The target was the C-terminal domain protein of the RibD family from Bacteroidales, whose sequence here may represent a single domain.

Target sequence: MATVQILAFITLDGYLAHRTTFPDLWGHPEKYGITRIREDALSRLDPEVSFISLTEWKRGHSGVYLAEATPETLPFTDSLLRFRMADELVLYILPCFQGEGSRLFEGSPDPSTWKLAGTRCFRGDVCRLHYRRVPGG

The starting binder was a helical miniprotein of 78 residues: GNEEVEALARRRGRELGRPQDEINLFAELGLYMARLLREAKAAGDEEEIAEVKAEIEEFSTDLRDVLLLVYDHVQREN

Computed backbone of the complex, before any changes:
């Protein structure tokens, strides 16, 4: 079964980071391990995909399918969390307060427990957290 | 049959107080899961039946509630 992975870039105060925030990260994704995450994914999930199609694809495939969370894709990623279709979260924490914007978790996610599978620090005080959803529940 | 599965899923979605777009999803996923179960039963594939149930258990609280009713219904069809 395929793994649905959400990739998000979040400020210290919990907002999806603007592209004007921390421009070195956006200009040099390879230095932050972002390029490898994108290249390791078998496909990027189309935000227009139906959940029936997604469910069917997960059964028919293996590997990682990547959904990047942005203000523009937020309805899709909120739905992935609400219906427990997301299996992993890769969260980049940027070392700044933004004070406004969209939050990754503004929808009503189904209660669930997540296990920290990895952490890594990068240049510029950027931290990456990798969570996997605990099965069951 | 399919009419019974759809009616069951929609009724349970309404009982859980969910909006219509979610109820439509419950019905569509219910029919999909019923098809998988019926195909596995016809093939005698007990491992696939167990896998479908395990997948149902991983869905969100409300969706899992609905799909377990569908599972039980299909299992009783024989």
């Amino acid at each position: 079964m395929a793994t649905v992975q959400i990739l998000a870039f979040i400020t210290l105060d919990g907002y999806l980071a603007h592209r004007t925030t921390f421009p070195d990260l956006w200009g040099h994704p390879e230095k932050y391990g972002i390029t490898r995450i994108r290249e390791d994914a078998l496909s990027r999930l189309d935000p227009e995909v139906s959940f029936i199609s997604l469910t069917e694809w997960k059964r028919g495939h293996s590997g990682v399918y990547l959904a990047e969370a942005t203000p523009e894709t937020l309805p899709f990623t909120d739905s992935l969390l609400r219906f427990r279709m997301a299996d992993e979260l890769v969260l980049y924490i940027l070392p700044c307060f933004q004070g406004e914007g969209s939050r990754l978790f503004e929808g009503s996610p189904d209660p669930s427990t997540w296990k920290l599978a990895g952490t890594r620090c990068f240049r510029g005080d950027v931290c990456r957290l990798h969570y996997r959803r605990v099965p069951g529940g | 049959g399919n009419e019974e599965v759809e009616a069951l899923a929609r009724r349970r979605g309404r009982e859980l107080g969910r909006p219509q777009d979610e109820i439509n999803l419950f019905a569509e996923l219910g029919l999909y899961m019923a098809r998988l179960l019926r195909e596995a039963k016809a093939a005698g594939d007990e491992e696939e039946i167990a896998e479908v149930k395990a997948e149902i258990e991983e869905f969100s609280t409300d969706l899992r509630d609905v799909l377990l009713l569908v599972y039980d219904h299909v299992q009783r069809e024989n």

The site comprised the target's helical residues F51, I52, T55, E56, R59, R82 and F83, the strand residue R133, and the loop residues M1, R84, M85, D110, P135 and G136. It thus set hydrophobic side chains among charged ones, mostly arginines.

All structures and binding effects described here were computed, not measured. Each step edited the parent, meaning the best design up to that point, and was judged against it.

## Step 1: positions 22 and 58

Introduced together, E to L at position 22 (helix 2) and E to M at position 58 (helix 3) were a predicted setback for binding. The binder's E22 had formed a salt bridge with the target's R82 and lain against F83. Its E58 had paired with the target's R133, rested on P135 and hydrogen-bonded to the G136 backbone. Neither replacement could offer these polar interactions, but the variant had no reliable modelled pose, and neither edit could be blamed individually.

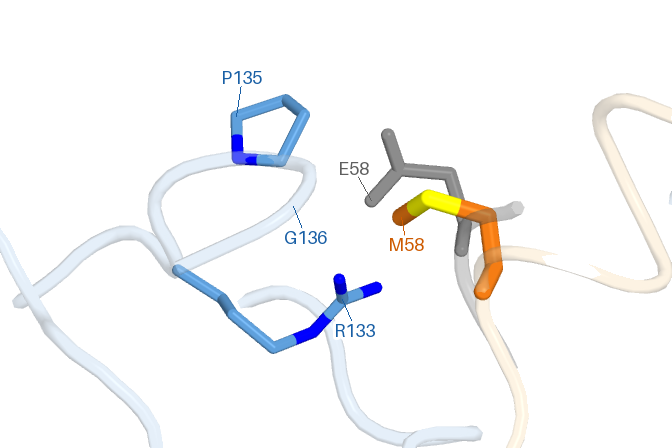
E to M at position 58 beside the target's R133, P135 and G136, with the old side chain gray, the new one orange and target residues blue. Dashes in these pictures mark polar contacts in a single prediction; some don't hold up in repeat predictions, and the text doesn't count them.

## Step 2: position 33

With M to F at position 33, in helix 2, the binder outperformed the parent in predicted binding. Methionine had only grazed the target's T55, whereas the broad, rigid ring settled against it. The binder's S60 also gained a backbone-to-backbone hydrogen bond with the target's F83, suggesting a better overall seating. The edit was carried forward.

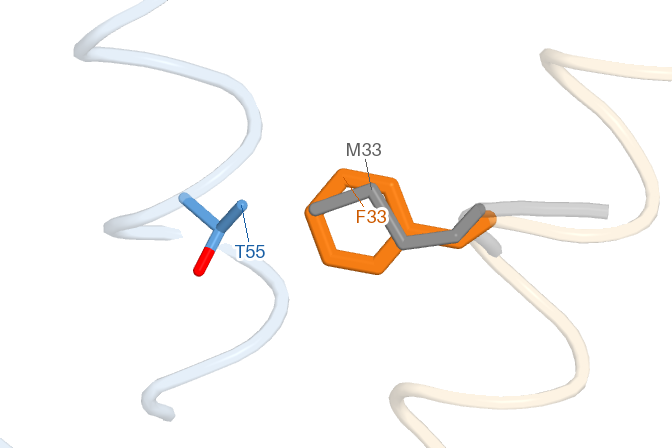
M to F at position 33, with the target's T55.

## Step 3: positions 55 and 59

For E to A at position 55 (helix 3) and F to L at position 59 (the following loop), the computed consequence for complex formation was a large loss. The binder's E55 had lain against the target's M1 and R59, forming a salt bridge with the latter, while its F59 had covered the target's M85. No dependable pose emerged. Removing a charge and shrinking both side chains plausibly left too little to hold this region.

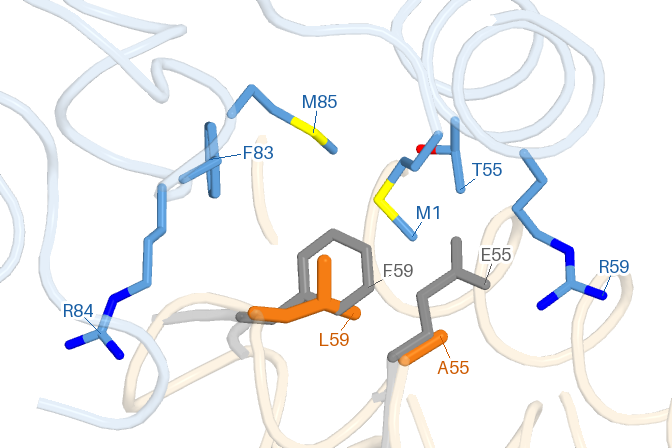
E to A at position 55 and F to L at position 59, with the target's M1, T55, R59, F83, R84 and M85.

## Step 4: positions 28 and 58

The next edits were E to L at position 28, in helix 2, and E to G at position 58. Relative to the parent, predicted affinity fell sharply. The binder's E28 had leaned on the target's I52, and the variant could not be placed with confidence. Glycine offered no side chain to the target's R133, P135 or G136 and tends to loosen helices, though its share of the loss was unknown.

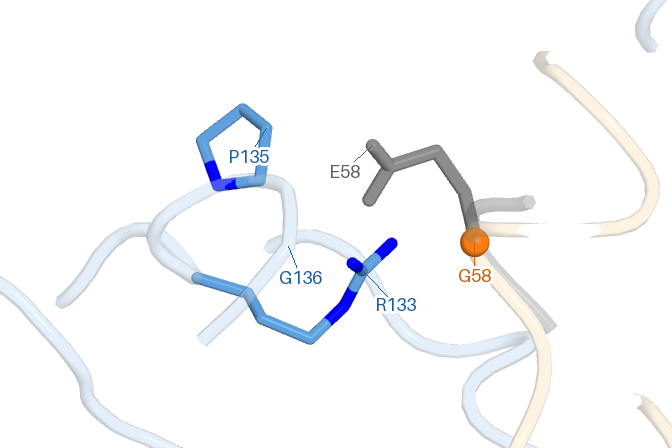
E to G at position 58, with the target's R133, P135 and G136.

## Step 5: positions 55 and 69

E to F at position 55, introduced with L to A at position 69 in helix 4, set predicted binding back. The ring lay against the target's M1, T55 and R59 but could not form the salt bridge. Position 69 made no lasting target contact in either form. Elsewhere, the binder's T61 lost a hydrogen bond to the target's D110, and its R18 came near the like-charged R82 of the target.

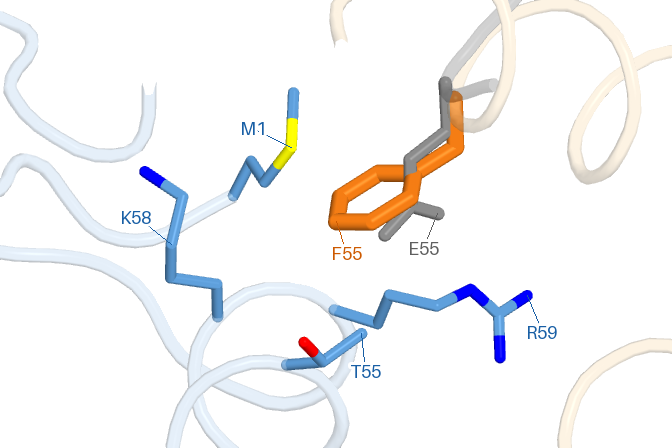
E to F at position 55, with the target's M1, T55, K58 and R59.

## Step 6: position 55

On its own, E to F at position 55 underperformed the parent in the prediction. Phenylalanine reached the target's M1, T55, K58 and R59, a wider footprint than glutamate's. The added surface apparently did not repay the loss of a negative charge beside R59.

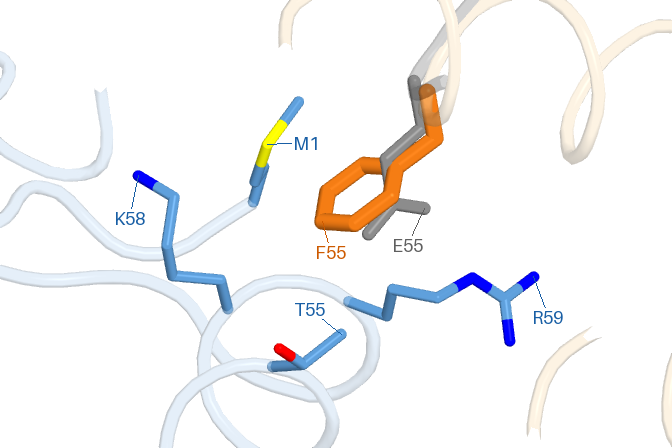
E to F at position 55 as a single edit, with the target's M1, T55, K58 and R59.

## Step 7: position 58

E to Q at position 58 made little difference to computed complex formation. Glutamine replaced the salt bridge to the target's R133 with a hydrogen bond and kept the contacts with P135 and the G136 backbone. Reach and hydrogen bonding therefore seemed to matter more here than charge. The parent retained glutamate.

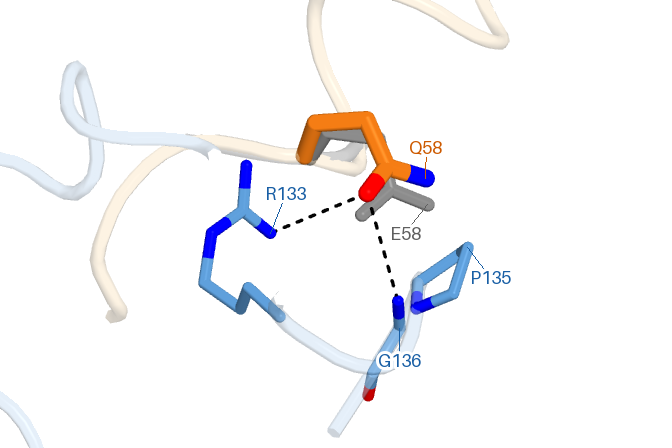
E to Q at position 58, with the target's R133, P135 and G136.

## Step 8: positions 33 and 55

F to I at position 33 was combined with E to L at position 55, and expected affinity was lowered. Isoleucine lost steady contact with the target's T55. Leucine touched T55 but gave up the target's M1 and R59, salt bridge included. The binder's E28 and L36 also came away from the target's I52 and R59, respectively, so the loss was spread across the interface.

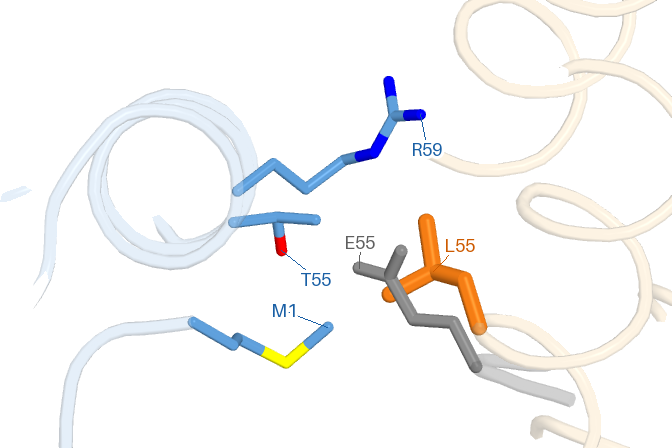
E to L at position 55, with the target's M1, T55 and R59.

## Step 9: positions 28 and 55

Introducing E to T at position 28 and E to W at position 55 was a setback for modelled binding. Threonine still met the target's I52, and tryptophan covered its M1, T55 and R59. The binder's L29 gained contact with the target's T55, but its S60 lost the backbone bond to F83. Once again, a variant without the R59 salt bridge from position 55 had fallen short.

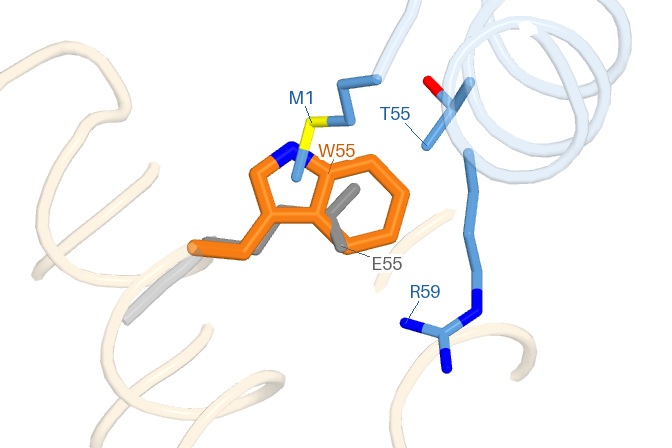
E to W at position 55, with the target's M1, T55 and R59.

## Step 10: position 60

S to V at position 60, in the loop before helix 4, fell far below the parent in predicted binding. Serine had nestled against the target's F83 and D110, its backbone bonded to that of F83. No trustworthy pose was found with valine. A branched, nonpolar side chain may have been unsuited to this close, partly polar spot.

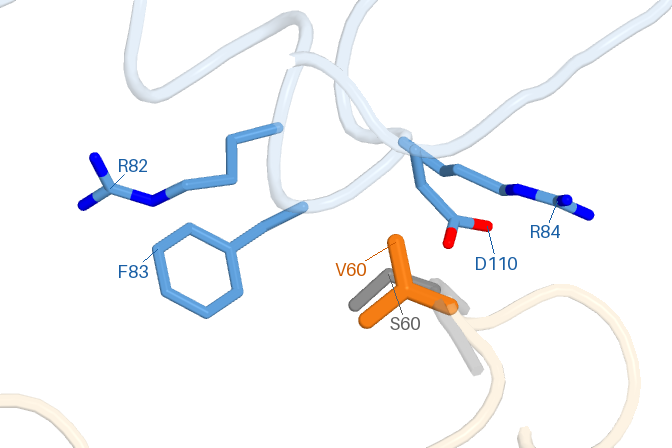
S to V at position 60, with the target's R82, F83, R84 and D110.

## Step 11: positions 52 and 60

V to L at position 52 (helix 3) and S to N at position 60 brought a computed loss in complex formation. Both residues at position 52 merely brushed the target's R59. Asparagine touched the target's R82, F83 and D110 and bonded to the R82 backbone, but the backbone bond to F83 disappeared, as did the hydrogen bonds from the binder's T61 to D110. The larger side chain may have displaced the loop, although it was not tested alone.

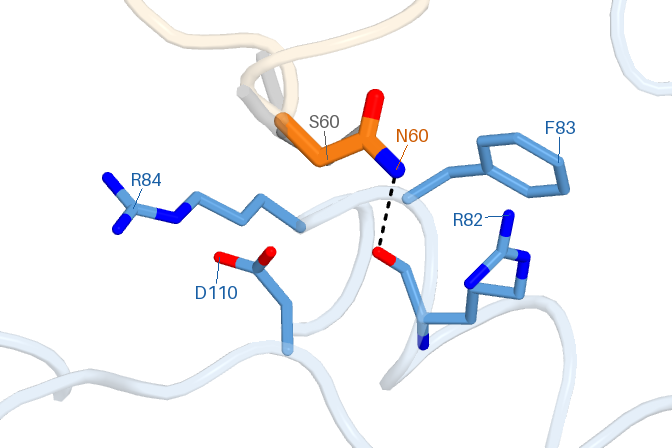
S to N at position 60, with the target's R82, F83, R84 and D110.

## Step 12: position 32

With Y to F at position 32, in helix 2, predicted affinity was neither clearly raised nor lowered. Tyrosine had rested on the target's T55 and E56; phenylalanine kept both and also touched I52 and R59. The hydroxyl appeared dispensable, but the parent kept tyrosine.

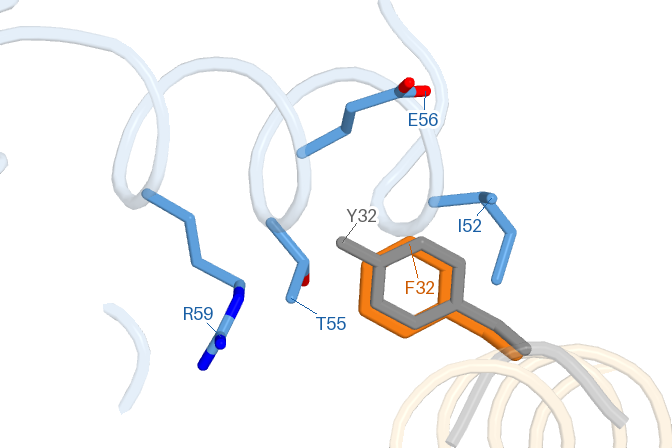
Y to F at position 32, with the target's I52, T55, E56 and R59.

## Step 13: positions 24 and 29

Introduced into helix 2, N to D at position 24 and L to F at position 29 improved predicted binding. Position 24 stayed clear of the target. Leucine at position 29 had touched the target's I52, whereas phenylalanine reached both I52 and F51, even as the binder's F33 eased off T55. Fuller coverage of this hydrophobic patch was a plausible explanation, though the edits were never separated. Both were carried forward.

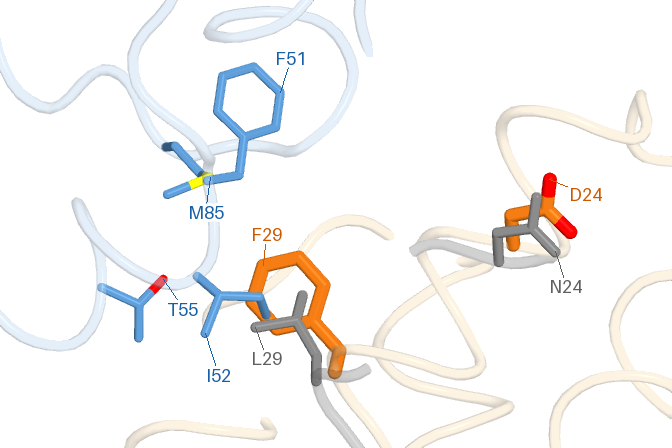
L to F at position 29 and N to D at position 24, with the target's F51, I52, T55 and M85.

## Step 14: position 33

F to Y at position 33 roughly matched the parent in modelled binding. Either ring now only skimmed the target's T55, so the hydroxyl probably had little to gain or disturb. Phenylalanine stayed.

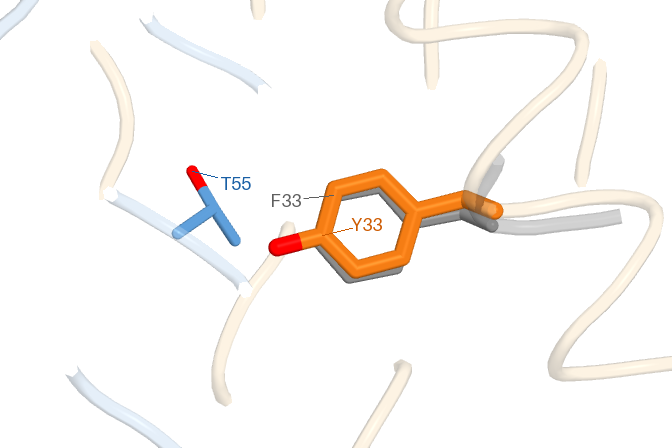
F to Y at position 33, with the target's T55.

## Step 15: positions 13 and 46

For G to A at position 13 (helix 1) and E to T at position 46 (helix 3), the predicted consequence for complex formation was a gain. Neither position held a steady target contact before or after, but the binder's F26 newly met the target's F83. Alanine favors helices more than glycine does and might have steadied the fold, though the cause remained unresolved. Both edits passed into the parent.

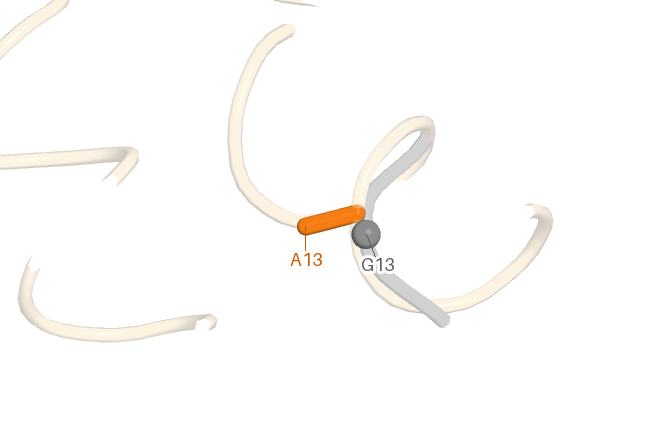
G to A at position 13, with no target residue near enough to be drawn.

## Step 16: positions 22 and 25

E to R at position 22 came with L to I at position 25, also in helix 2. Expected affinity dropped steeply relative to the parent. The binder's L25 had lain across the target's F51 and F83, and its E22 had paired with R82. The pose became uncertain. Arginine could have repelled R82, and isoleucine's branch could have spoiled the aromatic contacts.

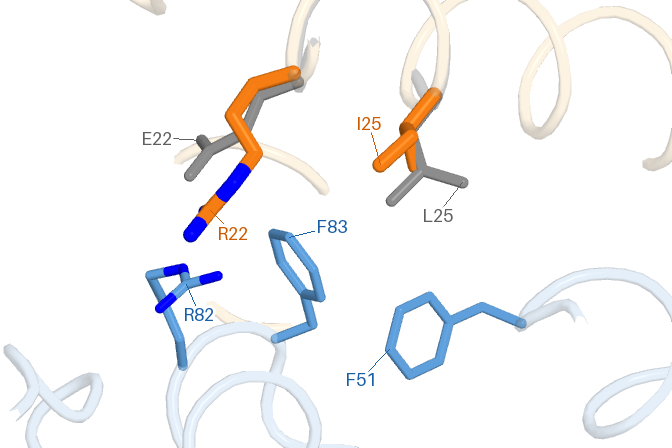
E to R at position 22 and L to I at position 25, laid onto the earlier design's pose, with the target's F51, R82 and F83.

## Step 17: positions 22 and 60

Together, E to P at position 22 and S to A at position 60 were a major predicted setback. No convincing pose remained. Proline removed the charge facing the target's R82 and may have distorted helix 2, while alanine removed the hydroxyl near the target's F83 and D110. Either could have contributed.

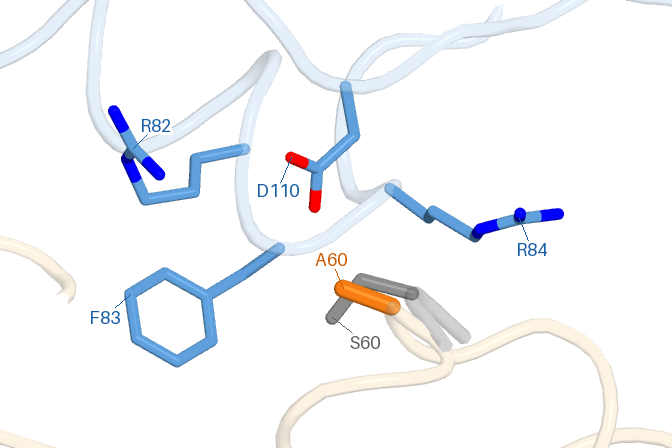
S to A at position 60, with the target's R82, F83, R84 and D110.

## Step 18: position 61

T to H at position 61, at the start of helix 4, outperformed the parent in computed binding. Threonine had hydrogen-bonded to the target's D110 through both backbone and side chain, and histidine kept only the backbone bond. The contacts did not explain the gain. The edit was carried forward.

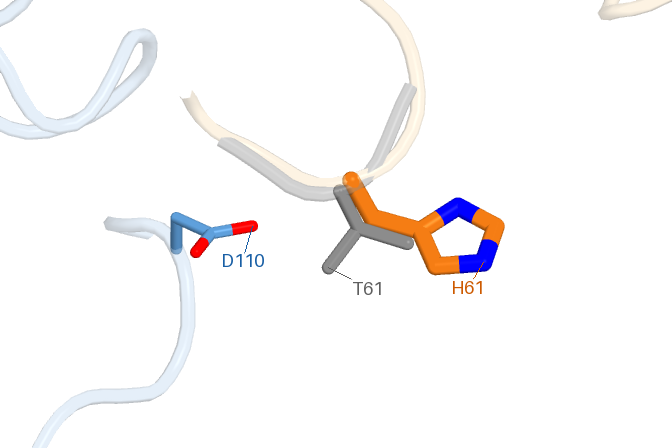
T to H at position 61, with the target's D110.

## Step 19: position 32

Y to I at position 32 caused a large predicted loss in complex formation. Tyrosine had spanned the target's I52, T55 and E56, and with isoleucine the binder could not be reliably placed. Since phenylalanine had been tolerated, the flat aromatic ring was probably the essential feature.

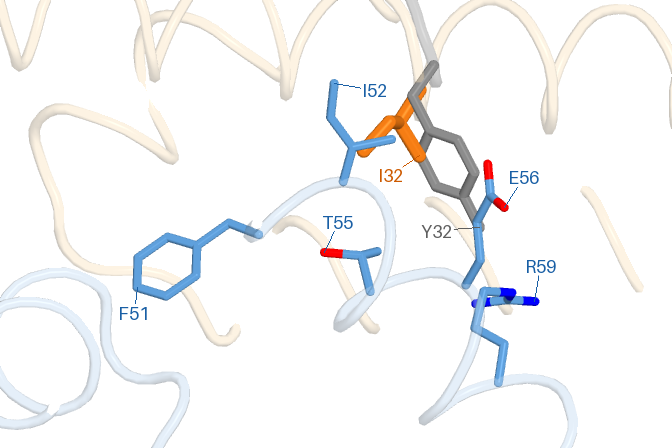
Y to I at position 32, with the target's F51, I52, T55, E56 and R59.

## The resulting design

The best design overall came from step 18: GNEEVEALARRRARELGRPQDEIDLFAEFGLYFARLLREAKAAGDTEEIAEVKAEIEEFSHDLRDVLLLVYDHVQREN

It carried G to A at position 13, N to D at 24, L to F at 29, M to F at 33, E to T at 46 and T to H at 61. Its predicted binding was far better than the starting binder's, and its interface was modelled with confidence.

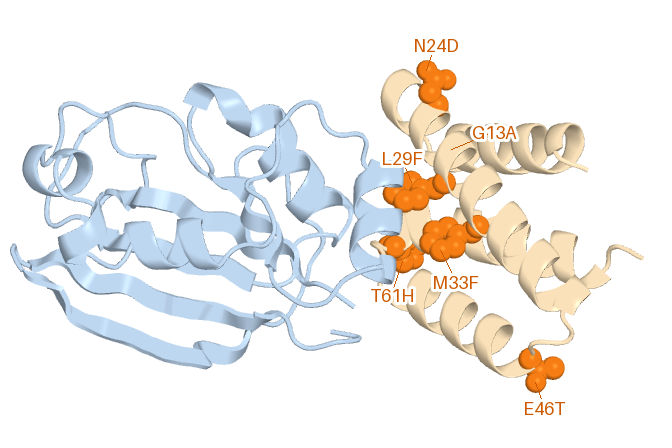
The whole final complex, with the target pale blue, the binder pale orange and the side chains differing from the start as orange spheres.

## What the target wanted

The predictions favored a hydrophobic face on helix 2, with the binder's L25, F26 and F29 collectively covering the target's F51, I52, T55, F83 and M85, and its F59 adding contact with M85 from the loop. Binder position 32 needed an aromatic ring, either Y or F. A ring also served at position 33, although its direct contact faded.

Around this face, the favored designs paired the binder's E22 with the target's R82, E48 and E55 with R59, E58 with R133, and R35 with E56. The case for an acid was clearest at position 55, while position 58 also accepted glutamine. Small, polar serine was preferred at position 60, bonding to the backbone of the target's R82 and F83, followed by histidine at 61 with its backbone bonded to D110.

The predictions argued against hydrophobic replacements at position 55, larger side chains at 60 and isoleucine at 32. Removing the acid at 22 or the polar group at 58 also went with weaker predicted binding, though only ever alongside another edit.